Biochemist: The target is a copper-binding protein from Burkholderiales.

Target sequence: MPTAAAAAAATEPARNSLPWAEAEVRRVDAAAGKISLKHGDIKNLDMPPMTMVFQLRDKALLGNLKAGDRVRFTADKVNGSYTVVDIQPLP

Starting binder sequence: SKELESSFTITFNNAAEYLKEILPEAKDEVEKIKKIKDLEEQYKEFKKLVNSKLDKMTPDDREILEFQLAWMKELLKKMKASQ

The two are predicted to dock like this:
């Protein structure tokens, strides 16, 4: 278990609040900065597997993602919205 | 609980905005439902609206809204259980 007492670098934003979840991309709305994900458990949000629409914290996170892609992502409640904080293709 | 109510409200707002995007004709009714203060009543009215428009939706749109409705219902159940 990488408890990583390295509190300065990774503890607050990524490690304590934002565990990775996996999903399939169902829909991308680049203009609105939204993405629909059929996701597994999201631990920090106590969300079971479902399909949900997320805002993207930054539209640049989309990269070349498209419907059908497998991804891992982190999400949180930001300004009254379920928001993807980070998202990456899975191999 | 306040966390459960927050999750409900975020889910509802997310689904409501999605419905307006895919079916602009529903805008006025969505705005009326957004003003409902009682969360269970808000859920019931929104579910009724979504169900009345299913034939105008793609299968993918239906899936998204049905999952969000199911999550709203589950959150209501959790709120009652926490009383």
């Amino acid at each position: 278990m990488p408890t990583a007492a390295a509190a300065a670098a990774a503890t607050e934003p990524a490690r304590n609040s934002l565990p990775w979840a996996e999903a399939e991309v169902r829909r991308v709305d680049a203009a609105a900065g939204k993405i629909s994900l059929k996701h597994g458990d999201i631990k920090n949000l106590d969300m079971p597997p479902m399909t949900m629409v997320f805002q993207l914290r930054d539209k640049a996170l989309l990269g070349n993602l498209k419907a059908g892609d497998r991804v891992r992502f982190t999400a949180d409640k930001v300004n009254g919205s379920y928001t993807v904080v980070d998202i990456q293709p899975l191999p | 609980s306040k966390e459960l109510e927050s999750s409900f409200t975020i889910t509802f707002n997310n689904a409501a905005e999605y419905l307006k995007e895919i079916l602009p004709e529903a805008k006025d009714e969505v705005e009326k439902i957004k003003k409902i203060k009682d969360l269970e009543e808000q859920y019931k009215e929104f579910k009724k609206l979504v169900n009345s428009k299913l034939d105008k939706m793609t299968p993918d749109d239906r899936e998204i809204l049905e999952f969000q409705l199911a999550w709203m219902k589950e959150l209501l159940k959790k709120m009652k259980a926490s009383q």

All structures and binding effects discussed here are computed predictions and should not be taken as measurements.

What does E to Q at position 21 of the binder do?

Structural biologist: The candidate ranks lower than the starting design. E21, on helix 1, forms a salt bridge with target K34 but lies near the like-charged D29. Glutamine hydrogen-bonds to both, while binder S7 loses its backbone hydrogen bond to target Y82. The salt bridge may be worth more than relief from the repulsion.

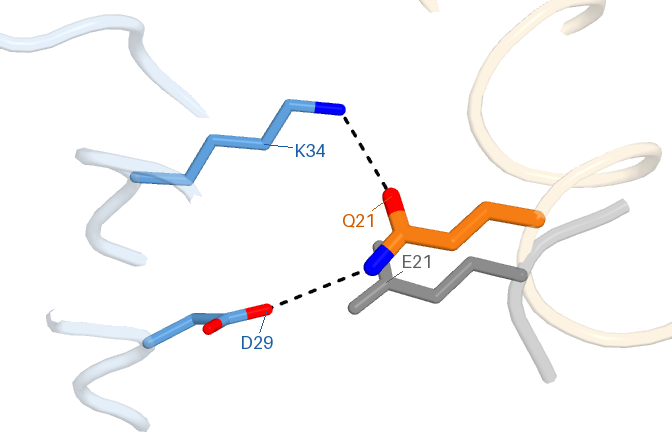
E to Q at position 21 beside D29 and K34, with the old side chain gray, the new one orange and target residues blue. Throughout, dashed lines are the polar contacts of just the one model drawn; a bond that most other predictions lack is treated as absent in the text.

Biochemist: And F to R at position 67, on helix 4?

Structural biologist: Predicted binding is reduced. F67 rests against target M50 and T51, whereas arginine only grazes P49 and M50. Some contacts appear elsewhere, but binder Y18 loses hold of target R27 and V53. A long, positive side chain seems a poor match here.

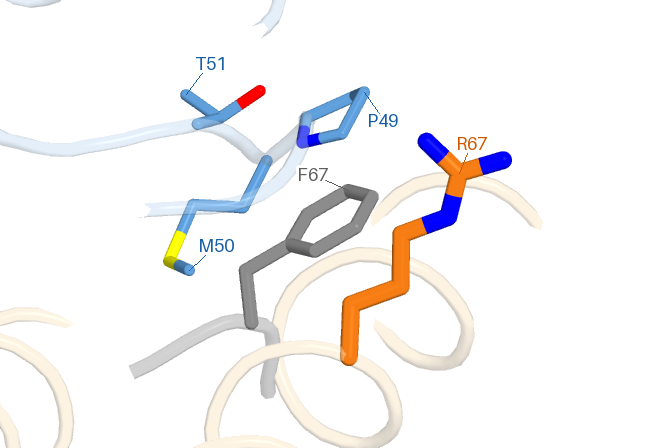
F to R at position 67, with target P49, M50 and T51.

Biochemist: What about W to F at position 71?

Structural biologist: The predicted effect is positive, and this candidate becomes the parent. W71, on helix 4, covers target D46, M47, P48 and M50. Phenylalanine keeps M47 and P48, and binder I64 gains contact with target T51. The smaller ring may seat the helix more comfortably against this largely nonpolar loop.

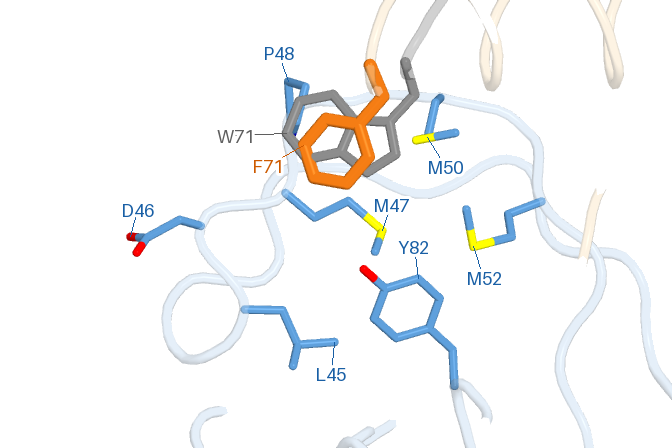
W to F at position 71, with target residues including D46, M47, P48 and M50.

Biochemist: How does Y to H at position 18 fare?

Structural biologist: It ranks higher, so H18 joins F71 in the parent. Both rings lie against target V53 from helix 1, and binder Q68 loses its packing with target M52. These contacts do not explain the gain, though a more compact ring may fit better.

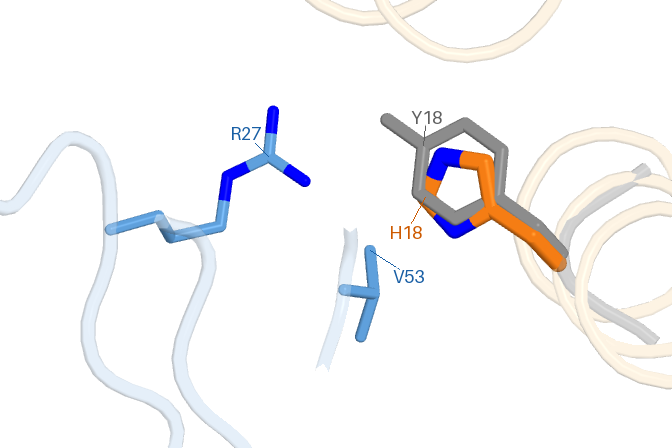
Y to H at position 18, with target R27 and V53.

Biochemist: What happens with S to D at position 7?

Structural biologist: That replacement is predicted to be harmful. S7, on helix 1, hydrogen-bonds to target K77 and also has the backbone hydrogen bond with Y82. Aspartate makes a salt bridge to K77 but loses the Y82 bond. Charge pairing apparently cannot substitute for the way serine fits.

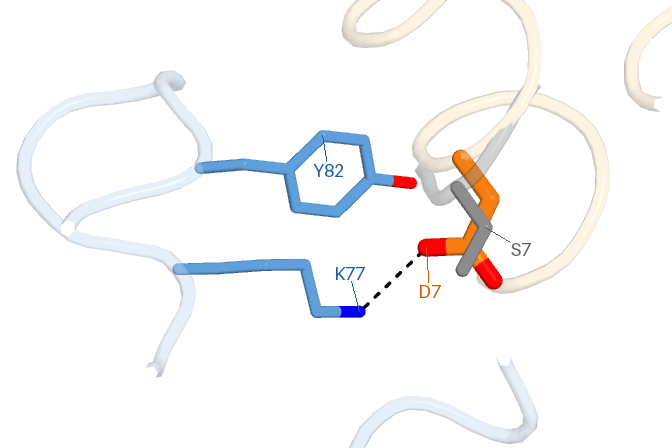
S to D at position 7, with target K77 and Y82.

Biochemist: And E to D at position 63?

Structural biologist: Predicted binding is essentially unchanged, and the parent stays. E63, on helix 4, forms a salt bridge with target R26 and both hydrogen-bonds to and leans against T51. The shorter aspartate makes no lasting target contact, while binder Q68 regains target M52. The glutamate's contacts look dispensable.

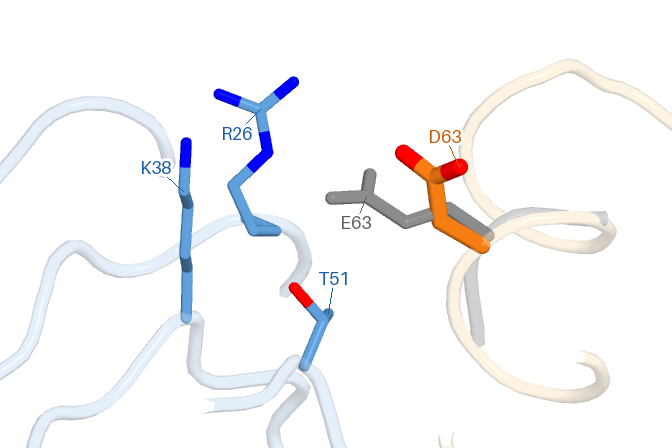
E to D at position 63, with target R26, K38 and T51.

Biochemist: What does S to G at position 7 give?

Structural biologist: The candidate ranks far lower. Glycine retains the backbone hydrogen bond to target Y82 but has no side chain to reach K77, and it tends to loosen helices. Taken with the aspartate result, this suggests serine suits the site because it supports both bonds.

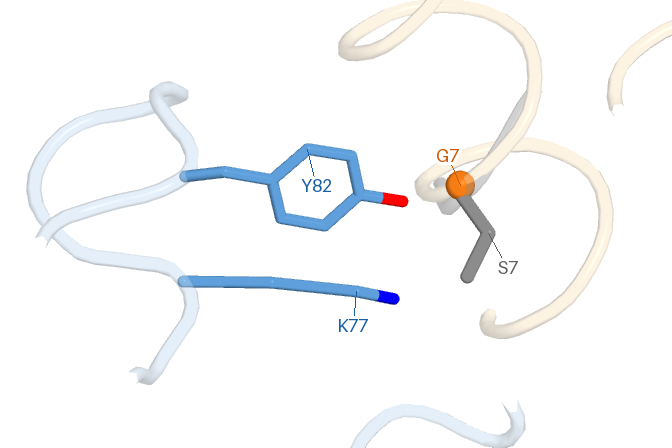
S to G at position 7, with target K77 and Y82.

Biochemist: How about T to Y at position 11?

Structural biologist: The predicted effect is strongly negative. T11, on helix 1, hydrogen-bonds to target Y82. With tyrosine, the binder cannot be placed reliably, so its new contacts are unknown. The large ring may simply have no room.

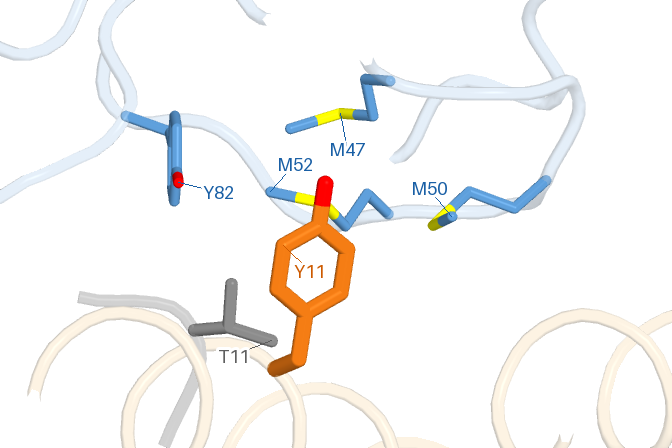
T to Y at position 11, with target M47, M50, M52 and Y82.

Biochemist: And F to Y at position 71?

Structural biologist: This one ranks lower. In the current parent, F71 nestles against target M47, P48 and M50, and tyrosine touches the same residues. The contact pattern gives no explanation, but the added hydroxyl may be awkward to accommodate among nonpolar side chains.

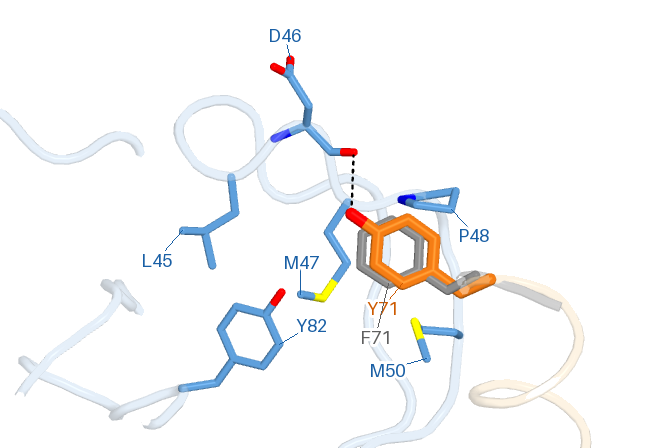
F to Y at position 71, with target residues including M47, P48 and M50.

Biochemist: What comes of F to L at position 67?

Structural biologist: Predicted binding is reduced. Leucine keeps target M50 but lets go of T51. Binder N14 gains packing with target M52 and V53, while H18 loses V53 and E63 loses its salt bridge to R26. As with arginine, giving up T51 may be the problem.

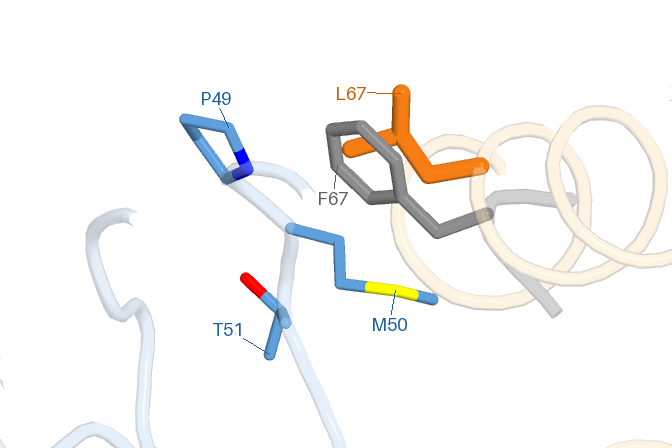
F to L at position 67, with target P49, M50 and T51.

Biochemist: What about T to S at position 11?

Structural biologist: It is predicted to be harmless, with no gain to carry forward. Serine only brushes target Y82, where threonine makes a hydrogen bond, and binder Q68 picks up target M52. Given the tyrosine result, small size seems more important here than that bond.

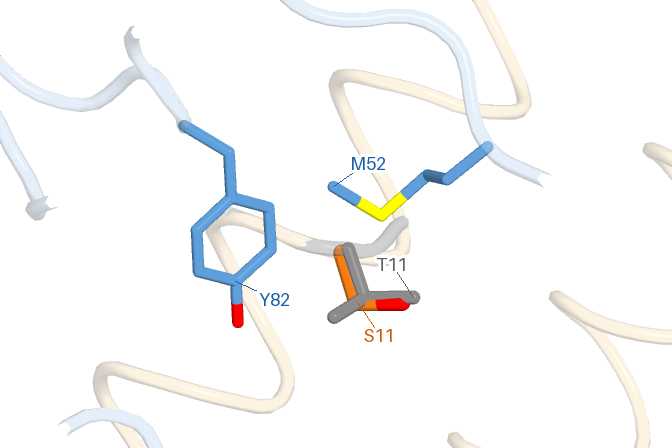
T to S at position 11, with target M52 and Y82.

Biochemist: And Q to K at position 68?

Structural biologist: Predicted binding is sharply reduced. Q68, on helix 4, lightly touches target M50 and M52, and the lysine candidate has no trustworthy bound arrangement. A positive charge beside these methionines could be costly, but that is only an inference.

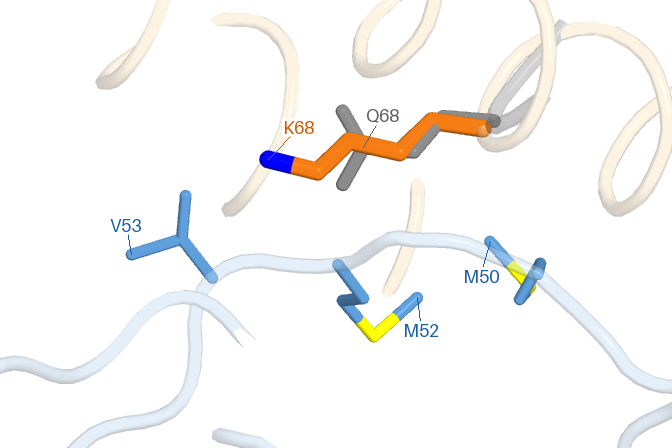
Q to K at position 68, with the variant laid onto the parent's pose near target M50, M52 and V53.

Biochemist: How does I to Y at position 64 turn out?

Structural biologist: It ranks much lower. I64, on helix 4, sits against target T51 and V53. Tyrosine adds M52, and binder Q68 gains a hydrogen bond to the T51 backbone, but H18 loses its packing with V53 and E63 its packing with T51. The bulky ring probably disturbs its neighbours' fit.

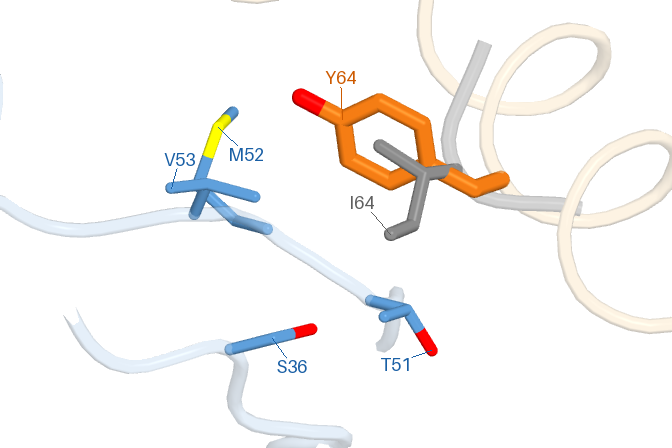
I to Y at position 64, with target S36, T51, M52 and V53.

Biochemist: What does I to L at position 10 do?

Structural biologist: The predicted effect is neutral, so the parent keeps isoleucine. From helix 1, either side chain lies across target K77, G80, S81 and Y82, and with leucine binder Q68 gains contact with target M50. This surface seems indifferent to where the side chain branches.

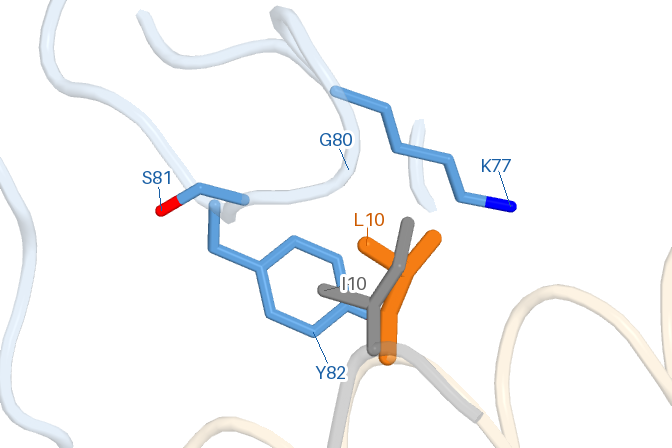
I to L at position 10, with target K77, G80, S81 and Y82.

Biochemist: And E to Y at position 63?

Structural biologist: This replacement is predicted to be very harmful. Tyrosine gives up the contacts with target R26 and T51 and forms no stable new ones. Aspartate loses them too without penalty, so that loss alone is no explanation. Ring bulk, or removing negative charge near target R26 and K38, is a likelier cause.

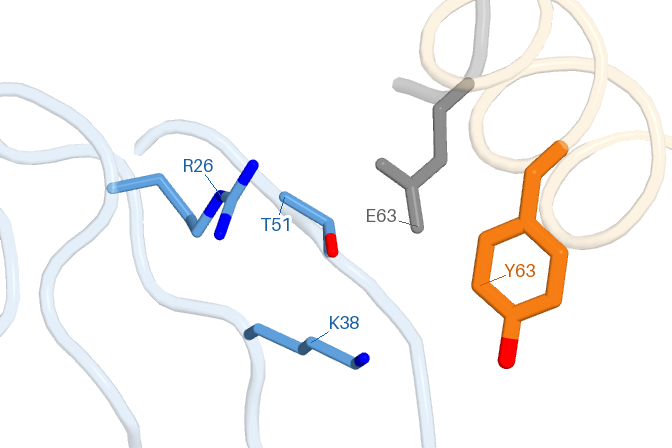
E to Y at position 63, with target R26, K38 and T51.

Biochemist: What about F to D at position 67?

Structural biologist: Predicted binding is improved, and D67 enters the parent. Aspartate maintains contact with target M50 and replaces the ring's packing against T51 with a hydrogen bond to its backbone. Binder Q68 also settles against target M50 and M52. A carboxylate can accept a bond from an exposed backbone NH, which may be its advantage over phenylalanine, leucine and arginine.

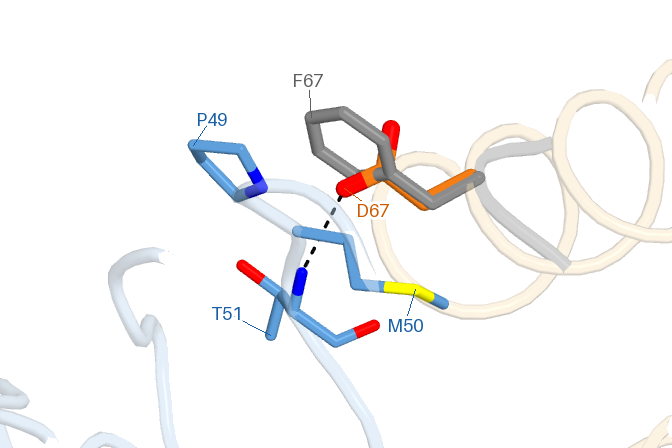
F to D at position 67, with target P49, M50 and T51.

Biochemist: How does I to A at position 10 compare?

Structural biologist: It ranks about level with the parent, which is retained. Alanine still touches target K77 and Y82 but no longer reaches G80 or S81. Isoleucine's extra reach appears to contribute little.

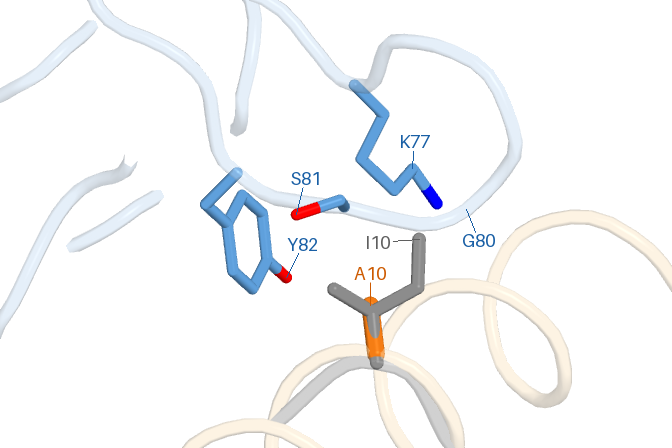
I to A at position 10, with target K77, G80, S81 and Y82.

Biochemist: And E to D at position 3?

Structural biologist: The candidate ranks far lower. E3, early in helix 1, only skims target K77 in the parent, and aspartate has no persistent partner. The binder shifts: I10 and N14 gain packing with target M52, and N14 with V53, but S6 and S7 lose their hydrogen bonds to K77, and S7 its bond to Y82. Those losses plausibly account for the drop, though why this shortening moves the binder is unclear.

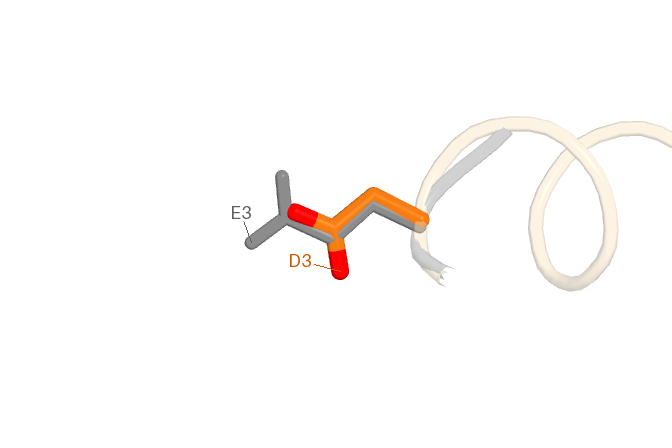
E to D at position 3, with the old binder laid onto the new pose and no target residue close enough to be drawn.

Biochemist: What happens with F to M at position 71?

Structural biologist: The predicted effect is negative. Methionine keeps target M47 and M50 but misses P48. Binder K78 gains a salt bridge with target D46, while the S6 bond to K77, the S7 bond to Y82 and the Q68 contact with M50 disappear. A flexible chain seems to seat less well than a compact, nonpolar ring.

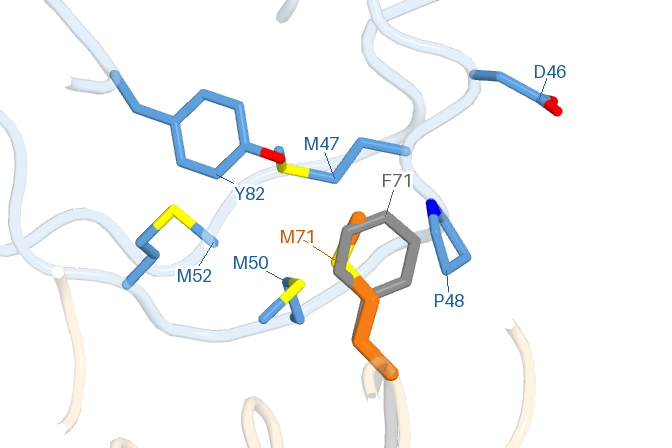
F to M at position 71, with target residues including D46, M47, P48 and M50.

Biochemist: Which design comes out best overall?

Structural biologist: The one carrying W to F at position 71, Y to H at position 18 and F to D at position 67. It ranks far higher than the start, and its interface is predicted with confidence.

Final binder sequence: SKELESSFTITFNNAAEHLKEILPEAKDEVEKIKKIKDLEEQYKEFKKLVNSKLDKMTPDDREILEDQLAFMKELLKKMKASQ

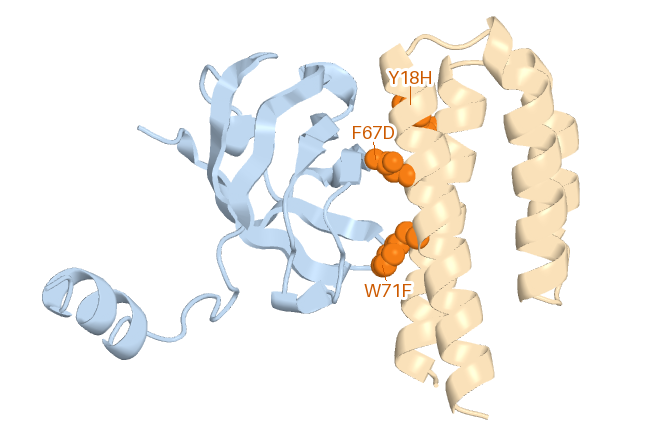
The whole final complex, with the target pale blue, the binder pale orange and side chains that differ from the start as orange spheres.

Biochemist: So what does this target want from a binder?

Structural biologist: On helix 4, the predictions favor phenylalanine at 71 against target M47, P48 and M50, and aspartate at 67 to bond with the T51 backbone. They also favor keeping I64 against T51 and V53, Q68 beside M50 and M52, and an acidic residue of either length at 63. Binder D60 and D61 pair with target R26 and R27, though neither is varied here.

On helix 1, they favor serine at 7 for target K77 and Y82, threonine or serine at 11, histidine at 18 against V53, and glutamate at both 3 and 21, the latter pairing with K34. Position 10 accepts isoleucine, leucine or alanine. Binder S6 and N14, also not varied, hydrogen-bond to target K77 and the V53 backbone respectively.

The predictions argue most strongly against tyrosine at 11, 63 or 64, lysine at 68, glycine at 7 and aspartate at 3. Overall, they favor compact, well-matched side chains over added bulk, even when the bulk touches more of the target.